# Redesigning a minibinder for a UspA domain-containing protein

The target was a UspA domain-containing protein.

Target sequence: MTRILVPTDFSEGAHRALKLARELMPNAEIKLLHVFNPNVRSLPYQSSLGEQANHDAIQKHFQDEVLSQFEEAQRERMELEVVVGQPVDAIIEAAQSFGADFIFMGTHARKGLNLFFLGSVAQGVMQRTHVPVMVVPHRD

Starting binder sequence: MIKFSKKFLINKKPIILEGEMQIEENKNKYVLIVDKDGGYFFIIKSADSKNDDLFNELVELLIEYLSK

All structures and outcomes here came from comparing computer predictions, and none was measured.

1. Given p.Phe42Tyr and p.Ala47Lys, the binder was predicted to bind better than the starting design. Position 42, on its third strand, kept a backbone hydrogen bond to target Val135, while the new tyrosine bonded to the backbone of target Gly112 and Leu113 and leaned on Leu115. In a binder loop, Lys47 made a backbone bond to target Thr129, where alanine had no steady contact. Either substitution could have supplied the gain, and both entered the baseline, the best design so far.

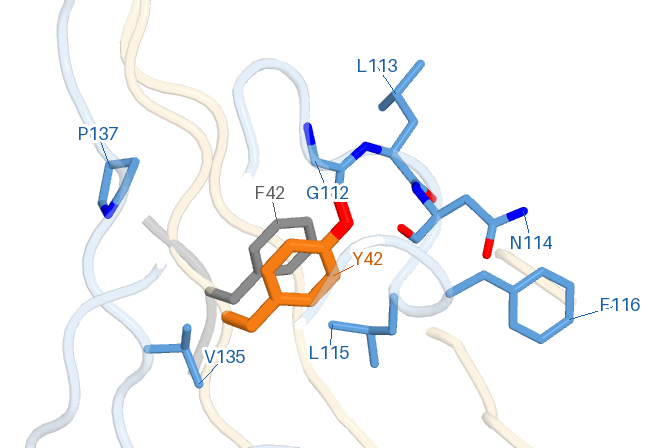
Binder p.Phe42Tyr near target Gly112, Leu113, Leu115 and Val135, with the old side chain gray, the new one orange and target residues blue. Here and below, any dashes link polar atoms that lie close in one sampled model; the text goes by what most predictions agree on, which may be fewer bonds.

2. Variant p.Met21Phe with p.Leu32Asn behaved in the model as a binder equivalent to the baseline. On the binder's first strand, Met21 had touched target Leu115, Phe116, Gln123 and Met126, of which the stiffer phenylalanine kept Leu115 and Met126. On the second strand, Asn32 only grazed target Leu113, where leucine had rested. The thinner packing seemed tolerable, but neither substitution was kept.

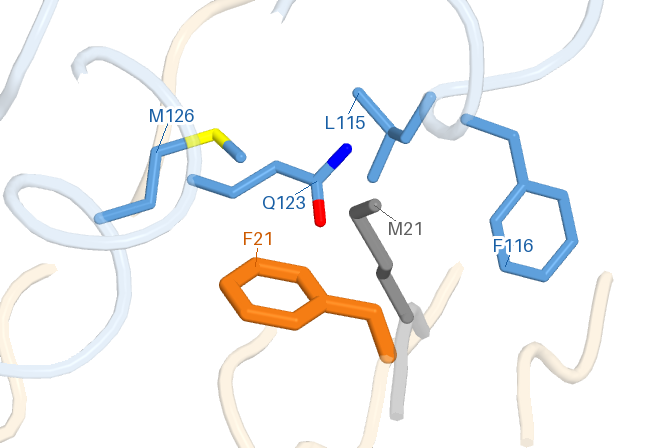
Binder p.Met21Phe beside target Leu115, Phe116, Gln123 and Met126.

3. When p.Tyr42Glu and p.Asn51Met were modelled together, they came out far behind the baseline. Binder Glu42 preserved the strand pairing with target Val135 but lost the tyrosine's bonds to the Gly112 and Leu113 backbone. In the binder's loop, Met51 traded a hydrogen bond to the backbone of target His130 for contact with Val131 and Pro132. A charge beside the target's oily Leu115 may have added to the cost, though the two substitutions were not separated.

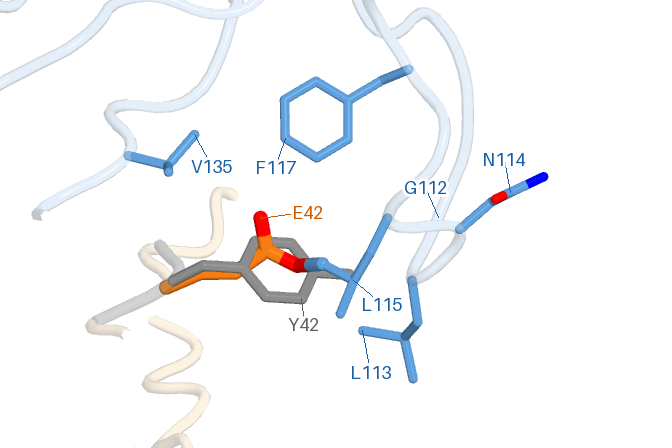
Binder p.Tyr42Glu with target Gly112, Leu113, Leu115 and Val135.

4. After p.Phe41Asp and p.Ser46Lys, the binder was expected to hold the target far more loosely than the baseline did. Phe41, on its third strand, had nestled among target Leu20, Met134, Val136 and Pro137. Aspartate retained only Met134 of these, although it formed a salt bridge with target Arg139. Binder Lys46 bonded to the backbone of target Gln127, giving up serine's contacts along Thr129, His130 and Val131. Either loss could have contributed, and the new polar bonds evidently did not compensate.

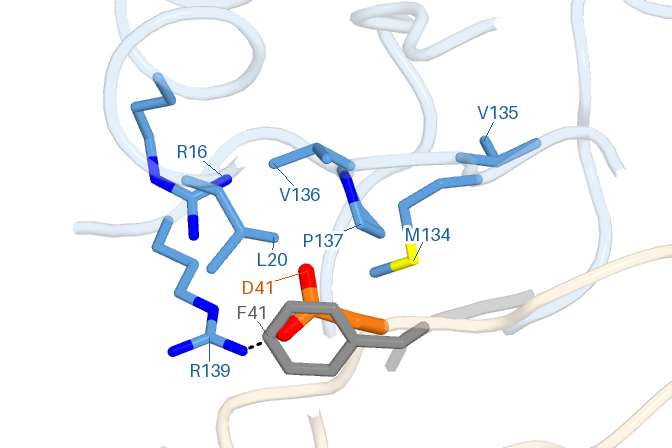
Binder p.Phe41Asp amid target Leu20, Met134, Val136, Pro137 and Arg139.

5. For p.Ile44Lys, the computed verdict was a severely impaired binder. Ile44, on the binder's third strand, had lain against target Met126 and Val133 and paired with the Val133 backbone. Lysine kept all this and added hydrogen bonds to the backbone of target Met126 and Thr129, while binder Met21 and Tyr30 lost touch with target Leu115. Drawing a charged group out of water into a nonpolar site probably cost more than the new bonds repaid.

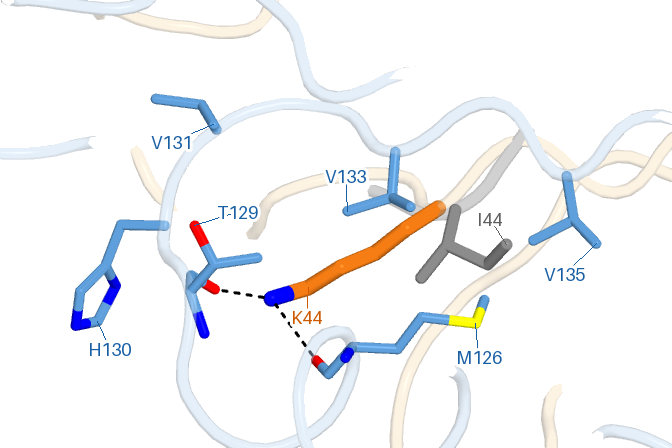
Binder p.Ile44Lys near target Met126, Thr129 and Val133.

6. With p.Asn28Leu, the binder was predicted to bind better than the baseline. Asn28, on its second strand, had made a hydrogen bond to the backbone of target Met126, and leucine replaced this with nonpolar contact against the same residue. Covering the methionine plausibly paid better than a bond that water could also supply, even though binder Leu32 and Tyr42 lost their packing with target Leu113 and Val135, respectively. The substitution joined the baseline.

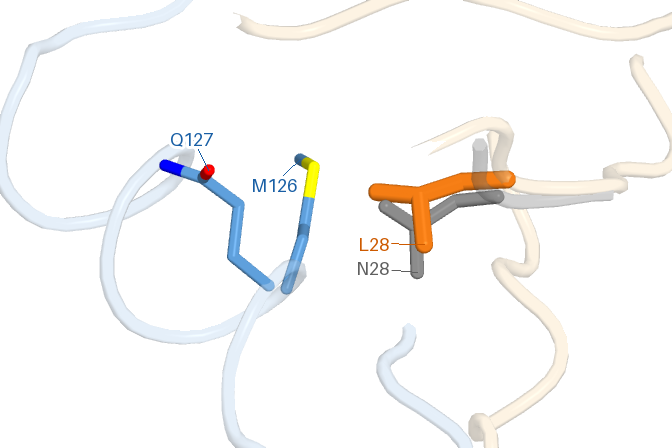
Binder p.Asn28Leu beside target Met126 and Gln127.

7. Variant p.Phe41Glu behaved in the prediction as a badly compromised binder. In the new baseline, the phenylalanine ring had rested against target Leu20, Met134 and Pro137, whereas glutamate merely brushed Val135 and Pro137. Next door, binder Tyr42 lost its bond to the backbone of target Leu113. With no second substitution involved, the result suggested that this hydrophobic patch needed a large nonpolar partner.

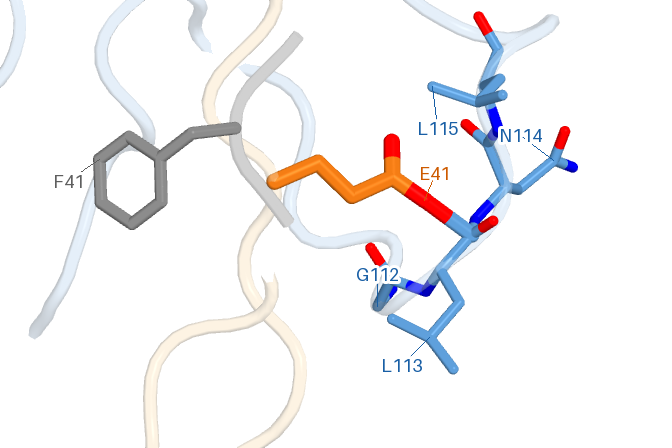
Binder p.Phe41Glu, with the old binder overlaid on the new pose and target Gly112 through Leu115 drawn.

8. When p.Asn26Leu was modelled, it came out level with the baseline. Asn26, on the binder's second strand, had formed a hydrogen bond with target Gln127, and leucine simply leaned against that residue. The same exchange had helped at binder position 28, but a polar glutamine presumably offered less greasy surface to cover than a methionine. Asn26 stayed.

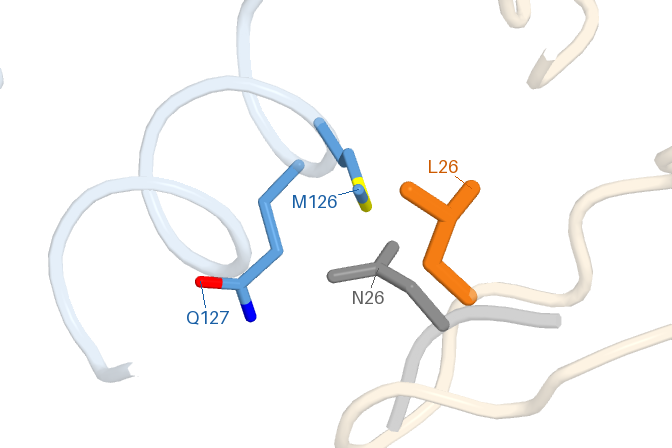
Binder p.Asn26Leu near target Met126 and Gln127.

9. After p.Leu54Lys, the binder was expected to hold on about as tightly as the baseline. From the binder's helix, lysine maintained leucine's contacts with target Asp101, Phe102 and Pro132 and added a salt bridge to Asp101. Its hydrocarbon stem could apparently stand in for leucine, while the ion pair may only have offset the cost of shedding water. The baseline did not change.

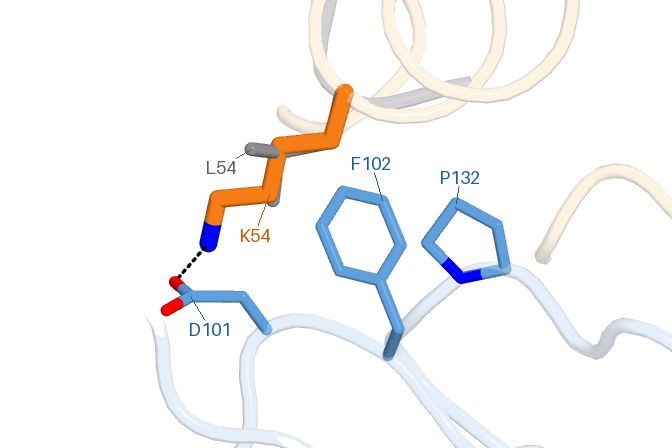
Binder p.Leu54Lys with target Asp101, Phe102 and Pro132.

10. For p.Lys47Arg with p.Leu62Asp, the prediction was a greatly impaired binder. In the binder's loop, Arg47 settled against target Gln127 and bonded to its backbone, where lysine had made only glancing contact. On the helix, binder Leu62 had fitted against target Leu20, Leu24 and Met134, but aspartate scarcely reached the latter two. A short, charged side chain facing that oily surface was the likelier cause, although no variant isolated it.

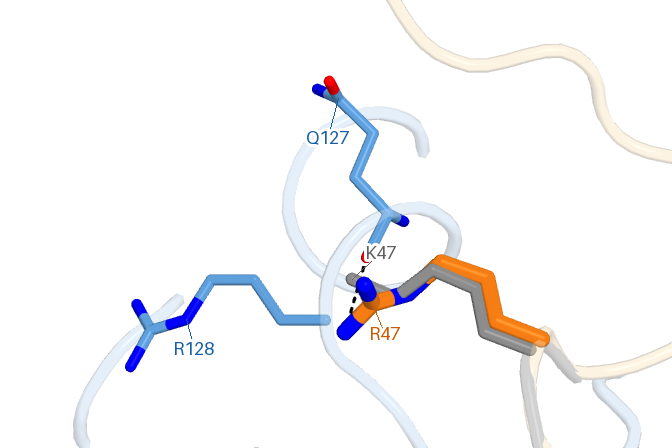
Binder p.Lys47Arg beside target Gln127 and Arg128.

11. Given p.Lys45Ala, the binder was predicted to bind worse than the baseline. Lys45, just past its third strand, had no steady target contact, yet the pose shifted when it was replaced. Ala45 now touched target Met126 and paired with the Val133 backbone, while binder Met21, Tyr40 and Phe41 parted from target Leu115, Leu113 and Leu20, respectively. The lysine may have helped to keep the strand aligned without itself holding the target.

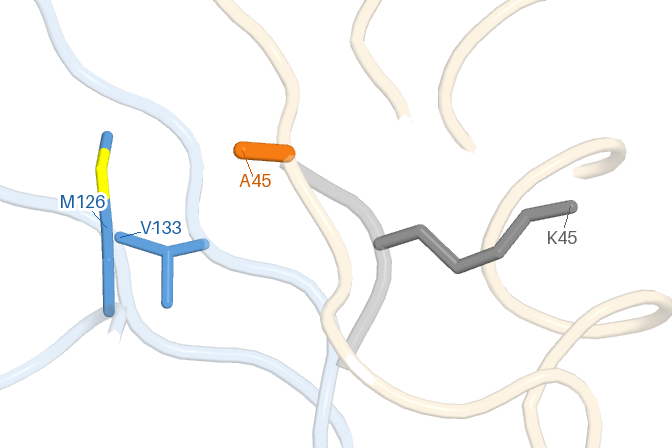
Binder p.Lys45Ala near target Met126 and Val133.

12. Variant p.Asn26Gly behaved in the model much as the baseline did and was not adopted. Removing the side chain erased the hydrogen bond to target Gln127 and left this binder position without a lasting contact. Together with the earlier leucine variant, this implied that the bond contributed little.

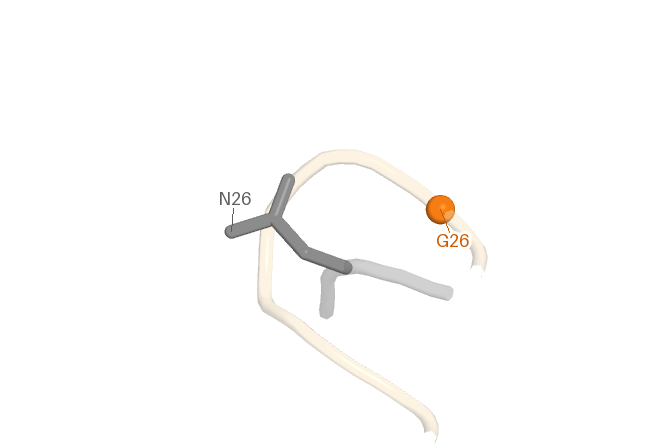
Binder p.Asn26Gly, with the old binder overlaid on the new pose and no target residue close enough to draw.

13. Once modelled, p.Ser46Ala finished level with the baseline. Serine in this binder loop had sat against target Thr129, His130 and Val131 and bonded to the His130 backbone. Alanine still touched His130 and Val131 but lost the bond, as did binder Asn51. Those hydrogen bonds seemed dispensable when a small residue filled the position, though the baseline retained Ser46.

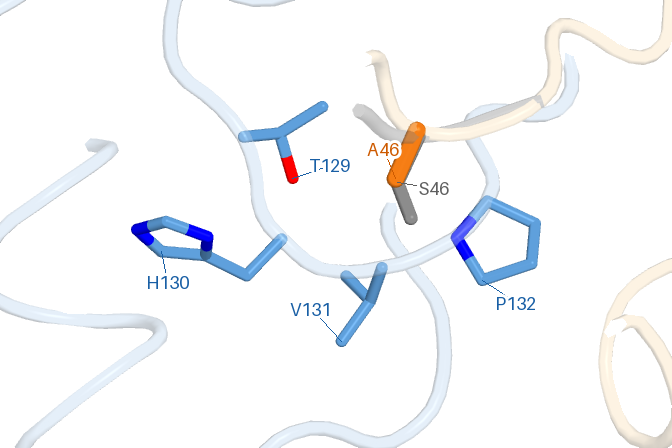
Binder p.Ser46Ala alongside target Thr129, His130 and Val131.

14. After p.Lys3Ile and p.Tyr40Ile, the binder's predicted grip was about as tight as the baseline's. Position 3, near its N-terminus, made no steady target contact with either side chain. On the third strand, Ile40 kept tyrosine's contact with target Leu113 and also met Gly112, so an aromatic ring appeared unnecessary there. Neither substitution was carried forward.

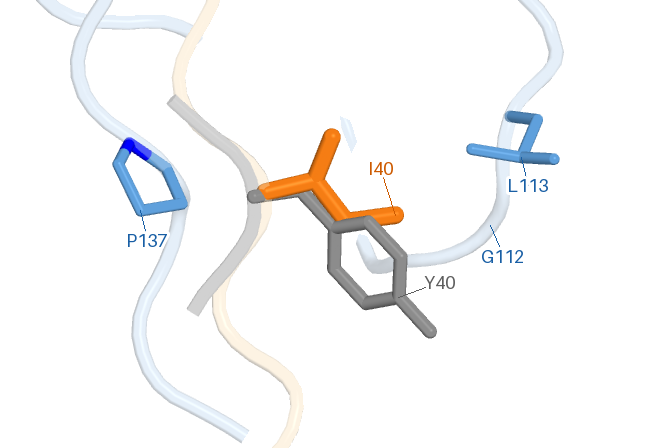
Binder p.Tyr40Ile near target Gly112, Leu113 and Pro137.

15. The computed verdict on p.Ser46Phe was a heavily impaired binder. Phenylalanine spread across target Gln127, Arg128, Thr129 and His130 but gave up serine's contact with Val131 and its bond to the His130 backbone. Binder Asn26 also lost its bond to target Gln127. Since earlier variants had shed each of those bonds harmlessly, the more plausible explanation was a ring too bulky to sit comfortably against this target loop.

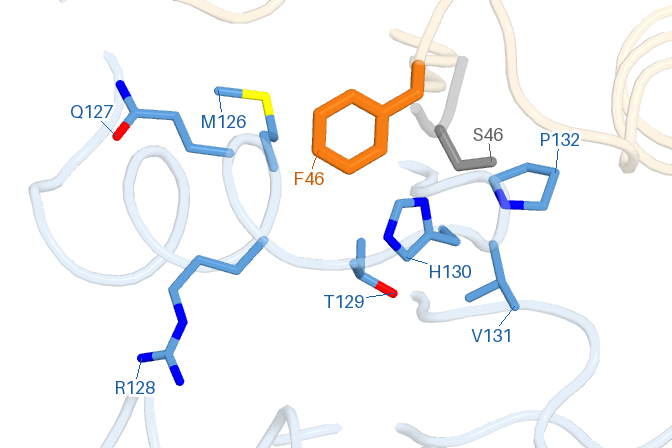
Binder p.Ser46Phe with the target stretch from Met126 to Pro132.

16. With p.Tyr65Phe, the binder was predicted to bind about as well as the baseline. Near the end of its helix, either ring lay against target Leu20, Glu23 and Leu24. The hydroxyl group therefore seemed to add little at this helical face of the target, and Tyr65 was left in place.

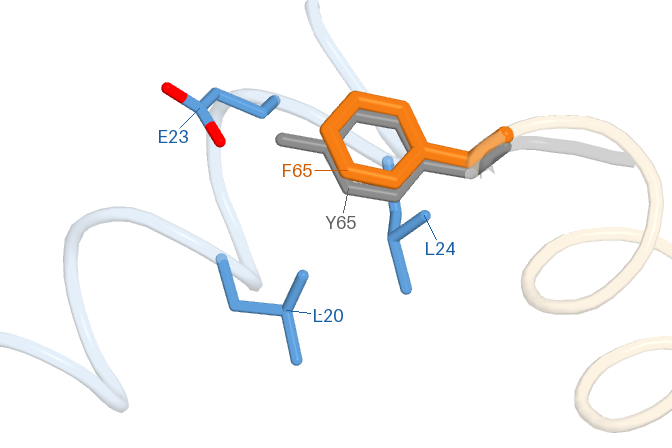
Binder p.Tyr65Phe beside target Leu20, Glu23 and Leu24.

17. Variant p.Phe41Glu with p.Lys50Glu behaved in the model as a far poorer binder than the baseline. Binder Glu41 only skimmed target Leu20, Met134, Pro137 and their neighbours, where phenylalanine had been well seated. Position 50, in a binder loop, had no steady target contact before or after. Because p.Phe41Glu alone had already caused a large drop, it was probably enough to account for this one.

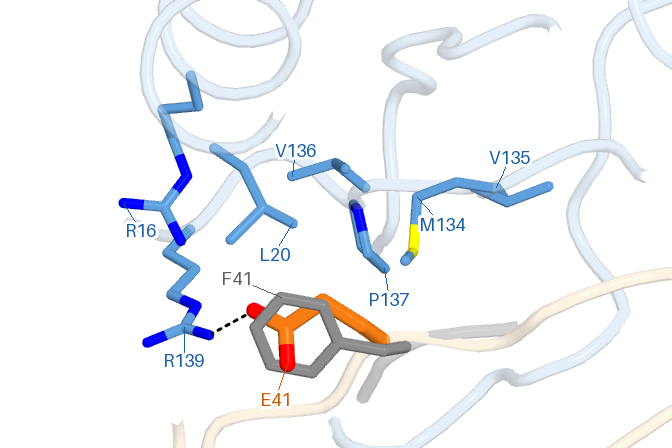
Binder p.Phe41Glu amid target Arg16, Leu20, Met134 and Pro137.

18. When p.Ile44Thr was modelled, it came out behind the baseline. Threonine preserved the contact with target Met126 and the strand pairing with Val133, and added a hydrogen bond to the Val133 backbone. Elsewhere, binder Tyr42 lost its bond to target Leu113. As with lysine at this position, extra hydrogen bonding apparently could not replace isoleucine's nonpolar bulk, and Ile44 stayed.

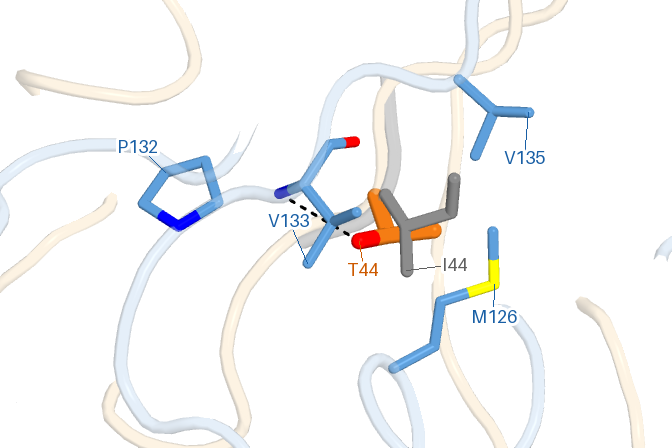
Binder p.Ile44Thr near target Met126, Val133 and Val135.

The best design overall was variant 6, which carried p.Asn28Leu, p.Phe42Tyr and p.Ala47Lys. It was predicted to bind far better than the starting design, and its interface was modelled with confidence.

Final binder sequence: MIKFSKKFLINKKPIILEGEMQIEENKLKYVLIVDKDGGYFYIIKSKDSKNDDLFNELVELLIEYLSK

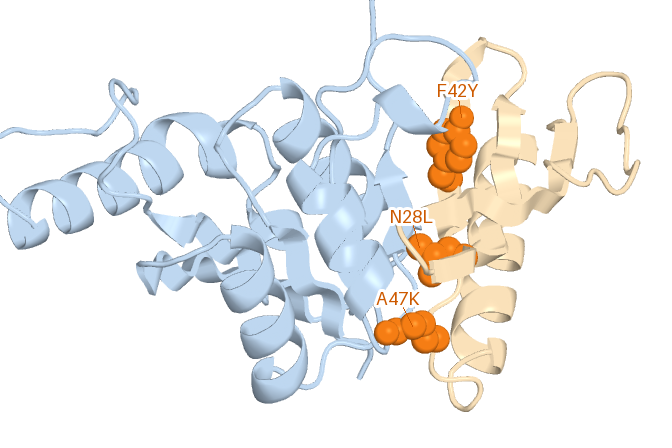
The whole final complex, with the target pale blue, the binder pale orange and side chains that differ from the start as orange spheres.

For this target, the predictions favored a binder strand whose positions 42 and 44 paired with the backbone of target Val135 and Val133, surrounded by nonpolar side chains. They preferred Phe41 against target Leu20, Met134 and Pro137, and Ile44 and Leu28 against target Met126. Binder Tyr42, able both to pack and to reach the target's loop backbone, also fitted, though it shared its credit with Lys47. Along the binder's helix, Leu58, Leu62 and an aromatic ring at 65 covered a target surface that included Leu20, Leu24, Phe102 and Met134.

The predictions also favored a small residue at binder position 46 and lysine over alanine at 45, while leaving some freedom at 26, 40 and 54. They argued against acidic residues at 41 and probably at 42 and 62, polar or charged residues at 44, and a bulky ring at 46. Added hydrogen bonds and salt bridges did not rescue variants that put polar groups at 41 or 44, in the hydrophobic middle of the interface.